Researcher: The target is a transthyretin-like family protein from the nematode Panagrolaimus, and the binder is a nanobody.

Target sequence: MFGFSTAGLLSRTQSTAIRGSVICGGKRFGTVRLELWDKDRTDPDDLMMKPVKISYGDTFTLEGKENELTTIDPELRIIHNCGYENERCLKKSIVLISDEYVTDGPIPKKLFRAGTIDLRKMKSTDTKECN

Starting nanobody: QVQLVESGGGSVQAGGSLRLSCAASGNTYSIDIMGWFRQGPGKEREGVASINTRDGSTYYTDSVKGRFTISQDNAKNTIYLQMNSLKPEDTAMYFCAGRSGIGVGLHSPVAYEYWGRGTQVTVSS

A model of the two together, with the target as the first chain:
């Protein structure tokens, strides 16, 4: 089959990359789950990459892609219990990734460096993941 | 301050095998993922294989699955790429790369912090 790039012809493959670390200020130990999403999506089939678990203080680098006609609005969702260890349900905190870190194509060309993300300084909302 | 040094490149007939090595030195504790990239004439650098040095997980680009194997020897801070059933389209400069940060899958060049100078692989028909 004679091949050619179809990302811009049939559907738009778009990608992004983010690096950072996550802490829960005042706590040494704990884990979080990192998920990369296009904004407002909730269907697991719409995940931009396979979720990753890390410990507080670990550095992460994530890449994700999505086929979408309009420009994606990527966000990192951090699933955690920082400051809510006695509650049954996990929390979600969101880091927005600006459009300048969106690549038109399956391979990211720019890396968003988020730095150290302190979950104690972020807004957290409930998830449906409960015990 | 990490140095990556590739070796094992060369010329081989189609169907043959080569084994590449990449020795890491310096502050290697900062490296969580190592991988192989390649760049053919007039083409962009593309990922070939990667390995998470902490848990041993591996990832491959589709065109090399079943033919290439990435592995590591942590005692020597070295990764390998065993390349079997080589094809002319595998001809490229092969680069070793390393990065910090936990993640999954094969990553793009922008995510890698440390790069070797490359070793040439030439596969003739």
């Amino acid at each position: 089959m004679f091949g050619f790039s179809t990302a811009g012809l049939l559907s738009r493959t778009q990608s992004t990359a983010i690096r950072g670390s996550v802490i829960c200020g005042g706590k040494r130990f704990g884990t979080v789950r990192l998920e990369l999403w296009d904004k407002d999506r909730t269907d697991p089939d719409d995940l931009m990459m396979k979720p990753v678990k890390i410990s507080y203080g670990d550095t992460f680098t994530l890449e994700g892609k999505e086929n979408e006609l309009t420009t994606i609005d990527p966000e990192l969702r951090i699933i955690h219990n920082c400051g809510y260890e006695n509650e049954r349900c996990l929390k979600k905190s969101i880091v927005l990734i600006s459009d300048e870190y969106v690549t038109d194509g399956p391979i990211p060309k720019k890396l968003f460096r988020a730095g150290t993300i302190d979950l104690r300084k972020m807004k957290s909302t409930d998830t449906k993941e409960c015990n | 301050q990490v140095q990556l040094v590739e070796s094992g490149g060369g010329s081989v007939q189609a169907g043959g095998s080569l084994r590449l090595s990449c020795a890491a030195s310096g502050n290697t504790y900062s490296i969580d993922i190592m991988g192989w990239f390649r760049q053919g004439p007039g083409k962009e650098r593309e990922g070939v294989a990667s390995i998470n040095t902490r848990d041993g997980s591996t990832y491959y680009t589709d065109s090399v699955k079943g033919r290439f194997t990435i592995s590591q020897d942590n005692a020597k801070n070295t990764i390998y790429l065993q390349m079997n059933s080589l094809k002319p389209e595998d001809t490229a400069m092969y680069f070793c790369a390393g990065r910090s940060g936990i993640g999954v899958g094969l990553h793009s060049p922008v995510a890698y912090e440390y790069w070797g100078r490359g070793t040439q692989v030439t596969v003739s028909s």

Where does it sit?

Modeller: Against target strands carrying R19 and F60 to E63, and nearby loops, including I107 to L111. All structures and binding effects here are computed predictions, not experimental findings. Numbering is sequential along each chain, not an antibody scheme.

The nanobody's CDR3 makes most contacts. Its I102 pairs backbones with target T59 and T61, and its E113 forms a salt bridge with target R19. Framework E44 forms another with target K109.

Researcher: Predict the outcome of the nanobody mutations S108A and E113D on complex formation.

Modeller: It is predicted to be favoured, so this variant becomes the reference, the design to beat. Alanine gives up serine's side-chain hydrogen bond to target E63, keeps the backbone bond and packs on target P108. The shorter aspartate still bridges to target R19. Some neighbouring contacts lapse, and neither mutation can be credited alone.

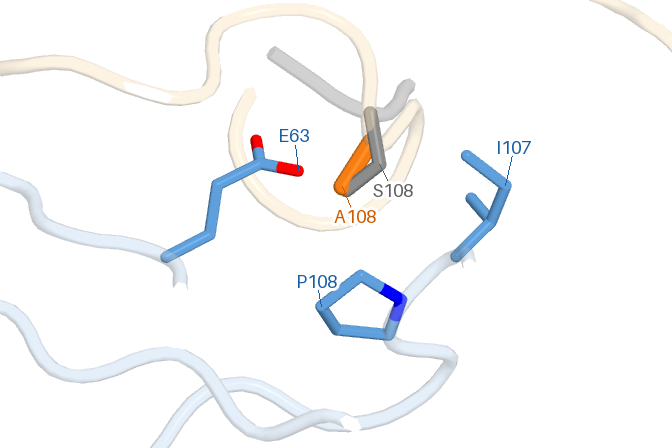
S108A beside target E63, I107 and P108, with the old side chain gray, the new one orange and target residues blue. Here and below, any dashes link polar atoms that lie close in one sampled model; a bond that most other predictions lack is treated as absent in the text.

Researcher: Can G101R be regarded as beneficial?

Modeller: No, it is predicted to be highly detrimental. The glycine in CDR3 lies lightly against target T59, F60 and T61. Arginine packs on T59, but binder S100 loses its backbone bond to target T61. Binder R99 gains a bond there while approaching the like-charged target R19. The loop probably shifts to make room.

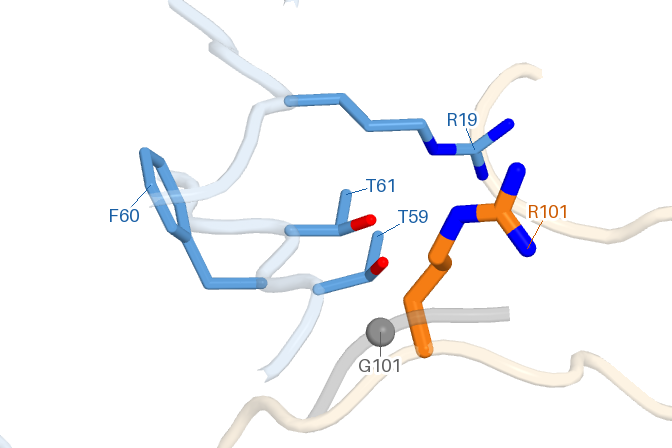
G101R with target R19, T59, F60 and T61.

Researcher: Weaker or stronger with G101L and G103R?

Modeller: Much weaker, by prediction, with no reliable pose. Both glycines skim the target, G103 at V52, T61 and L62. They flank the binder's paired I102 backbone, where bulk may prevent a close approach.

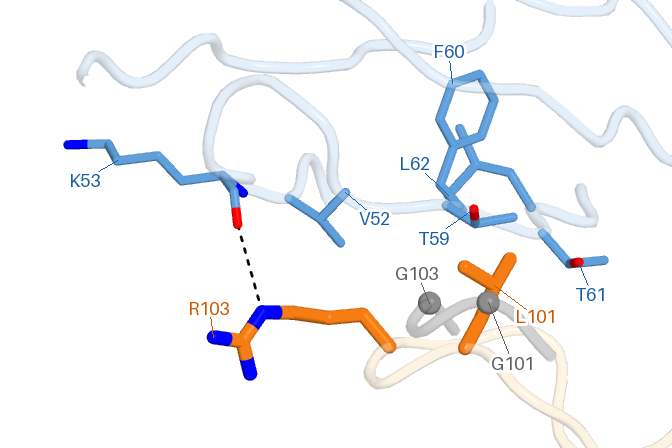
G101L and G103R with target V52 and T59 to L62.

Researcher: Say whether G101V raises binding.

Modeller: It doesn't; predicted binding drops sharply. Valine packs on target T59, F60 and T61, which glycine only brushed, yet binder S100 again loses its backbone bond. This suggests the position needs glycine's small size or backbone freedom.

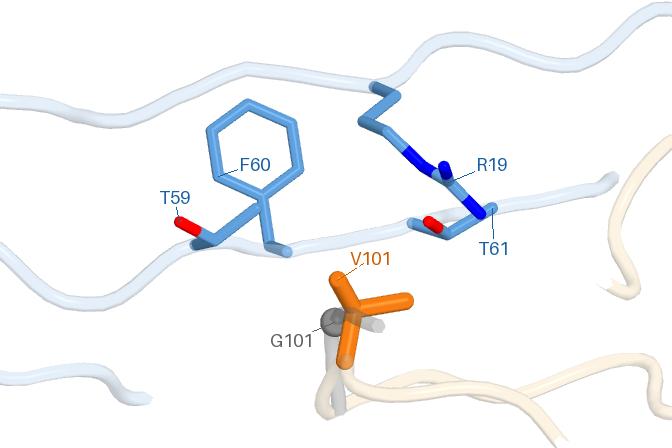
G101V with target R19, T59, F60 and T61.

Researcher: Summarise the consequence of R99N, G101H, V104D and V110Y.

Modeller: Greatly reduced binding is predicted, and the pose is uncertain. In the reference, binder R99 contacts target T61, binder V104 packs on target M49, and binder V110 rests on target K109 to L111. Replacing the binder's G101 could suffice to explain the loss.

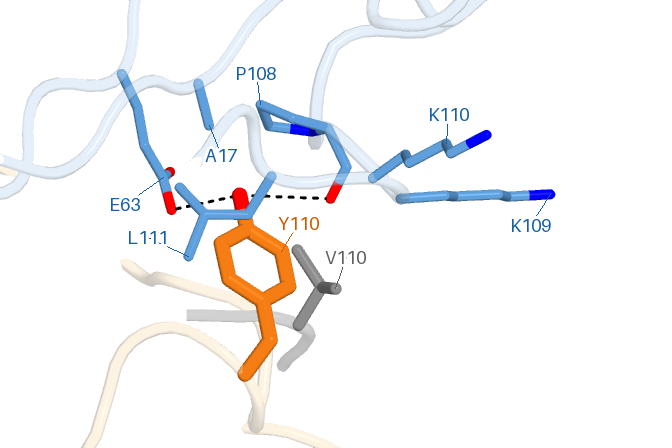
V110Y with target E63 and P108 to L111.

Researcher: Is binding gained or reduced with V104T?

Modeller: Gained, in the prediction, and this becomes the reference. Threonine is shaped like valine and still packs on target M49. Its backbone pairs with target T61 instead of E63, while its hydroxyl bonds to the E63 backbone. Satisfying that polar strand edge plausibly explains the gain.

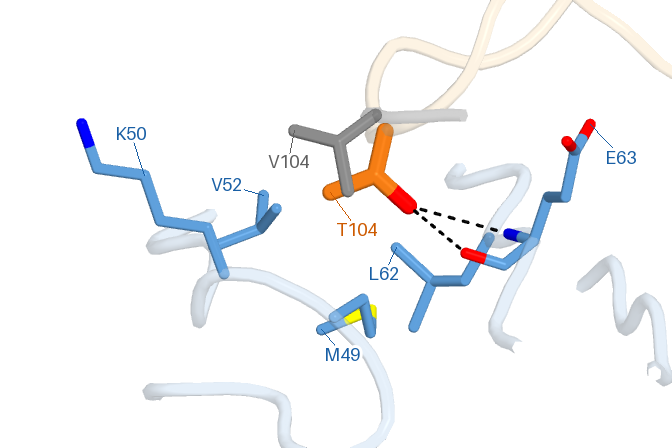
V104T with target M49, V52, L62 and E63.

Researcher: What is predicted for T104Q, L106I, A108D and D113T?

Modeller: Complex formation is predicted to be strongly disfavoured, with no dependable pose. The variant removes the hydroxyl that bonds to target E63 and the charge that pairs with target R19. It also puts an acid near E63, which may repel it. Binder L106 made little contact.

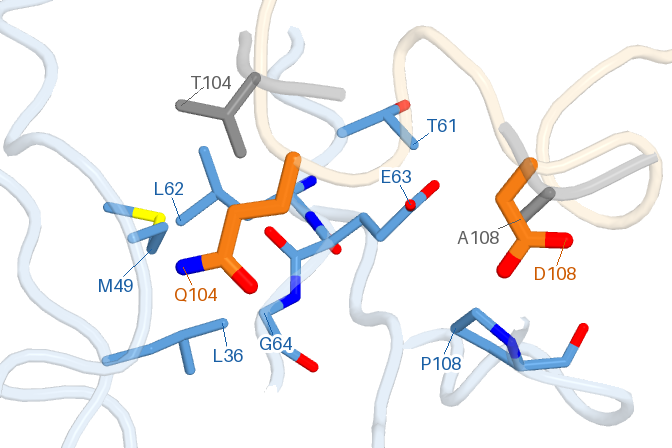
T104Q and A108D laid onto the earlier design's pose, with target M49, T61, E63 and P108.

Researcher: Are G105L and A108V beneficial?

Modeller: No, they are predicted to be very detrimental together. Leucine packs on target T61, where glycine only grazed target E63. Valine packs on target E63 and P108 but lacks alanine's backbone bond to E63. Crowding is possible, though the contacts don't settle the cause.

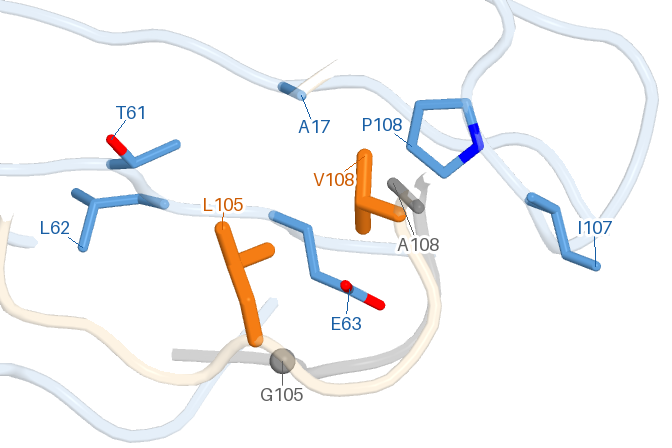
G105L and A108V with target T61, E63 and P108.

Researcher: Weaker or stronger with R99T, G101Q, I102N and V110W?

Modeller: Far weaker, the prediction says, and no clear pose emerges. The binder loses G101 again, along with the isoleucine that packs on target I54. Tryptophan may also be too large against the target's K109 loop.

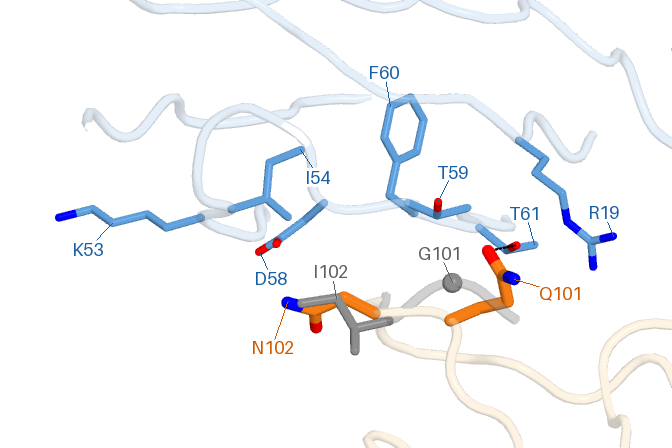
I102N and G101Q with target I54 and D58 to T61.

Researcher: Do S57T, S100I, L106Y and A111L raise binding?

Modeller: They are predicted to, and all four enter the reference. Binder I100 keeps serine's backbone bond to target T61, adds one to target R19 and packs on target T59. Binder L111 retains its backbone bond to R19 and now packs on T61. This hydrophobic cover may outweigh binder A108 losing its bond to target E63. Binder position 57, in CDR2, makes no lasting contact, and 106 hardly any.

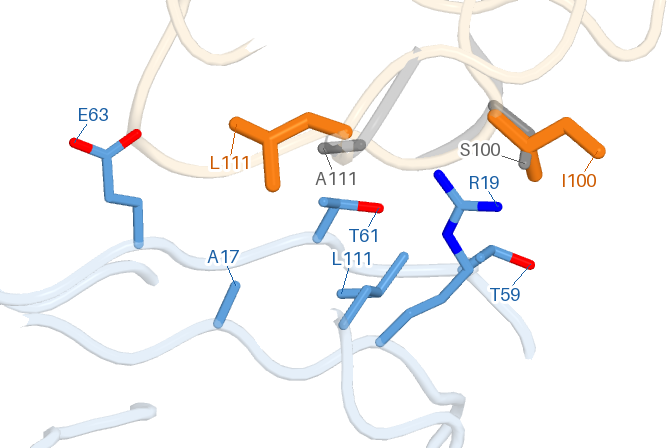
S100I and A111L with target R19, T59 and T61.

Researcher: Summarise the consequence of Y29N, I33V, H107F and L111Y.

Modeller: Enhanced binding is predicted, making this the reference. Tyrosine keeps leucine's contacts, extends the packing to target A17, E63 and L111, and hydrogen-bonds to E63. A ring with a polar tip suits that mixed surface, so it is the likeliest contributor, though not isolated. Binder I100 shifts its packing from target T59 to R19. Binder F107 just brushes target I107, and the CDR1 mutations make no steady contact.

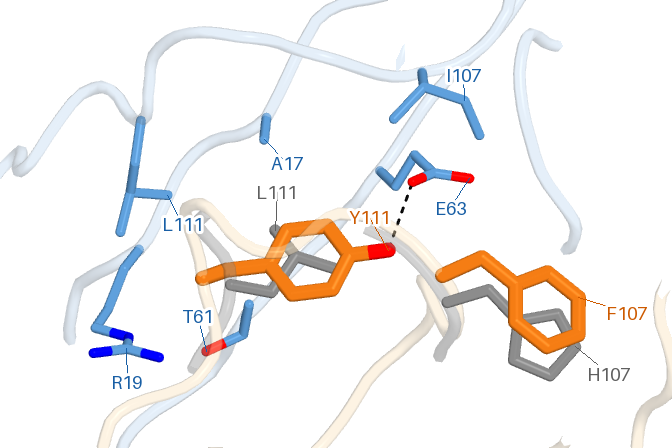
L111Y and H107F with target A17, T61, E63, I107 and L111.

Researcher: Is binding gained or reduced with R99Y, G103L, G105L and Y111H?

Modeller: Greatly reduced, by prediction, without a trustworthy pose. Leucines replace glycines lying close to the target strand, and histidine may not reach as far as tyrosine toward target A17 and E63. Either could matter, as could changing the packing on target T61 at binder position 99.

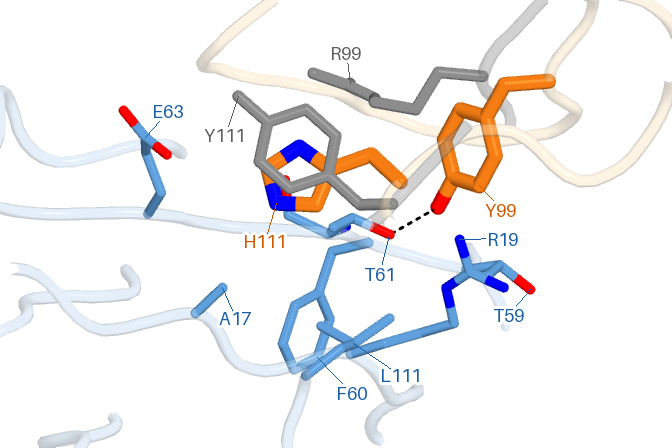
Y111H and R99Y with target A17, R19, T61 and E63.

Researcher: Predict the outcome of I100G.

Modeller: Complex formation is predicted to be strongly disfavoured. Glycine loses isoleucine's packing on target R19 and its backbone bonds to target R19 and T61. Binder I102 and A108 lose packing too, and a new salt bridge from binder D113 to target R113 doesn't compensate. Isoleucine probably braces the loop.

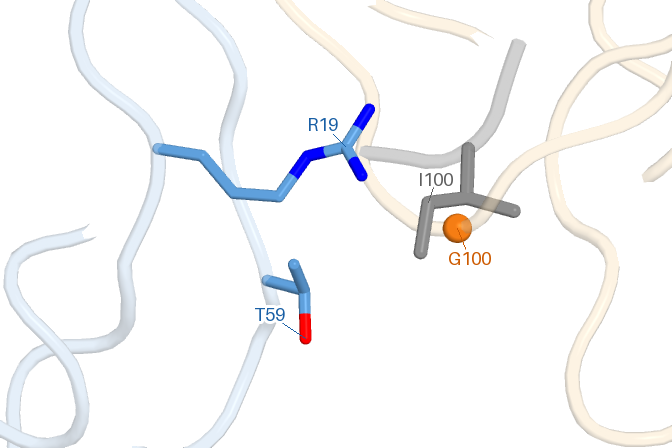
I100G with target R19 and T59.

Researcher: Can T104V and A108S be regarded as beneficial?

Modeller: No, these reversions are predicted to be highly detrimental. Valine keeps the packing on target M49 and pairs backbones with target T61 and E63, but has no hydroxyl to offer. Serine trades packing on target P108 for a bond to its backbone, and binder I100 loses its bond to T61. The result fits the earlier preference for threonine.

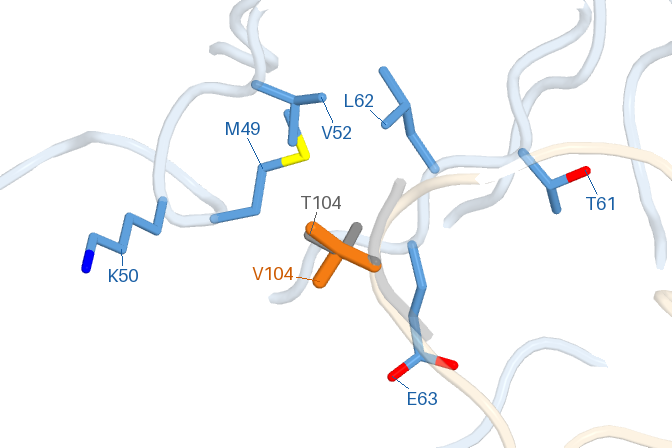
T104V with target M49, T61 and E63.

Researcher: Weaker or stronger with G101Q, I102W, Y111T and D113T?

Modeller: Much weaker, as modelled. Glutamine gains packing and a hydrogen bond to target R19, but binder I100 loses its contacts. Tryptophan forfeits packing on target I54 and D58 and pairing with target T59. The threonines give up tyrosine's wider reach and aspartate's salt bridge.

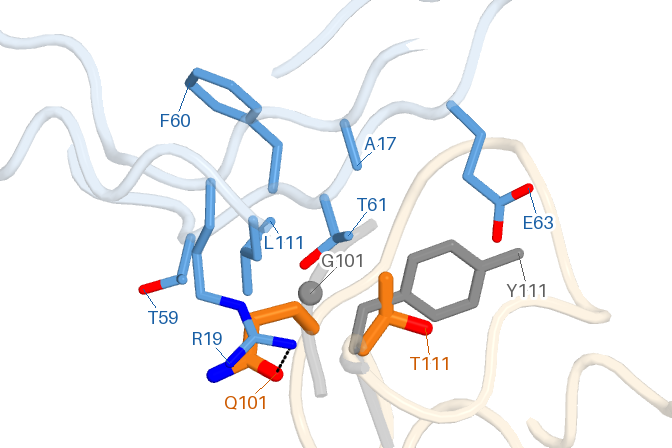
Y111T and G101Q with target A17, R19, T61 and E63.

Researcher: Say whether I102V, T104V, A108S and D113E raise binding.

Modeller: They don't; predicted binding falls steeply and the pose is unresolved. Though conservative, the set repeats the costly reversions at 104 and 108 and shortens the side chain resting on target I54.

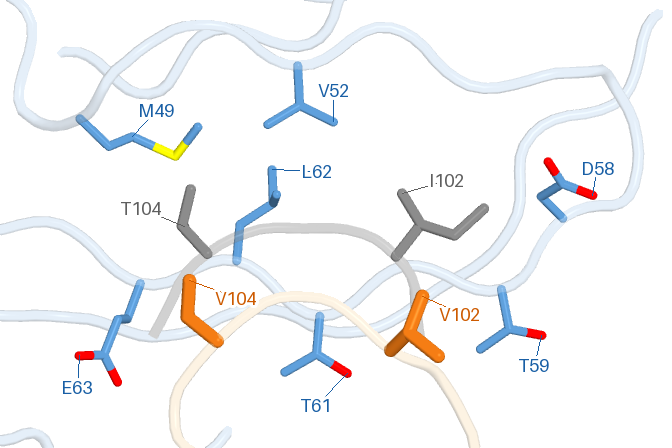
I102V and T104V with target M49, T59, T61 and E63.

Researcher: Which design is best overall?

Modeller: The reference carrying Y29N, I33V, S57T, S100I, V104T, L106Y, H107F, S108A, A111Y and E113D. It is predicted to bind far better than the start, with a confidently modelled interface.

Final nanobody: QVQLVESGGGSVQAGGSLRLSCAASGNTNSIDVMGWFRQGPGKEREGVASINTRDGTTYYTDSVKGRFTISQDNAKNTIYLQMNSLKPEDTAMYFCAGRIGIGTGYFAPVYYDYWGRGTQVTVSS

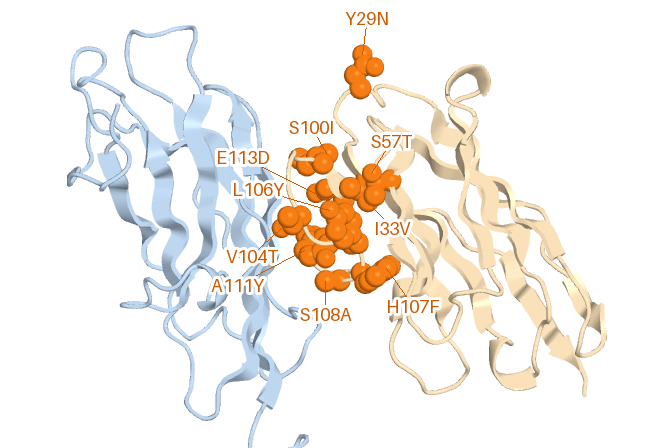
The final complex, target pale blue and nanobody pale orange, with side chains that differ from the start as orange spheres.

Researcher: What does this target want from a binder?

Modeller: The predictions favour a CDR3 that bonds along the target's T59 to E63 strand. On the binder, that means isoleucines at 100 and 102 against target R19 and I54, threonine at 104 for the target's E63 backbone, and tyrosine at 111 spanning target A17, T61 and E63. Small hydrophobic residues at binder 108 and 110 meet the target's P108 to L111 loop, and acids at binder 44 and 113 pair with target K109 and R19.

They argue against any side chain at binder 101 or glycine at 100. Bulk at 103 and 105 also looks costly, though it appears only in combinations. Extra packing that displaces backbone hydrogen bonds tends to be a poor trade.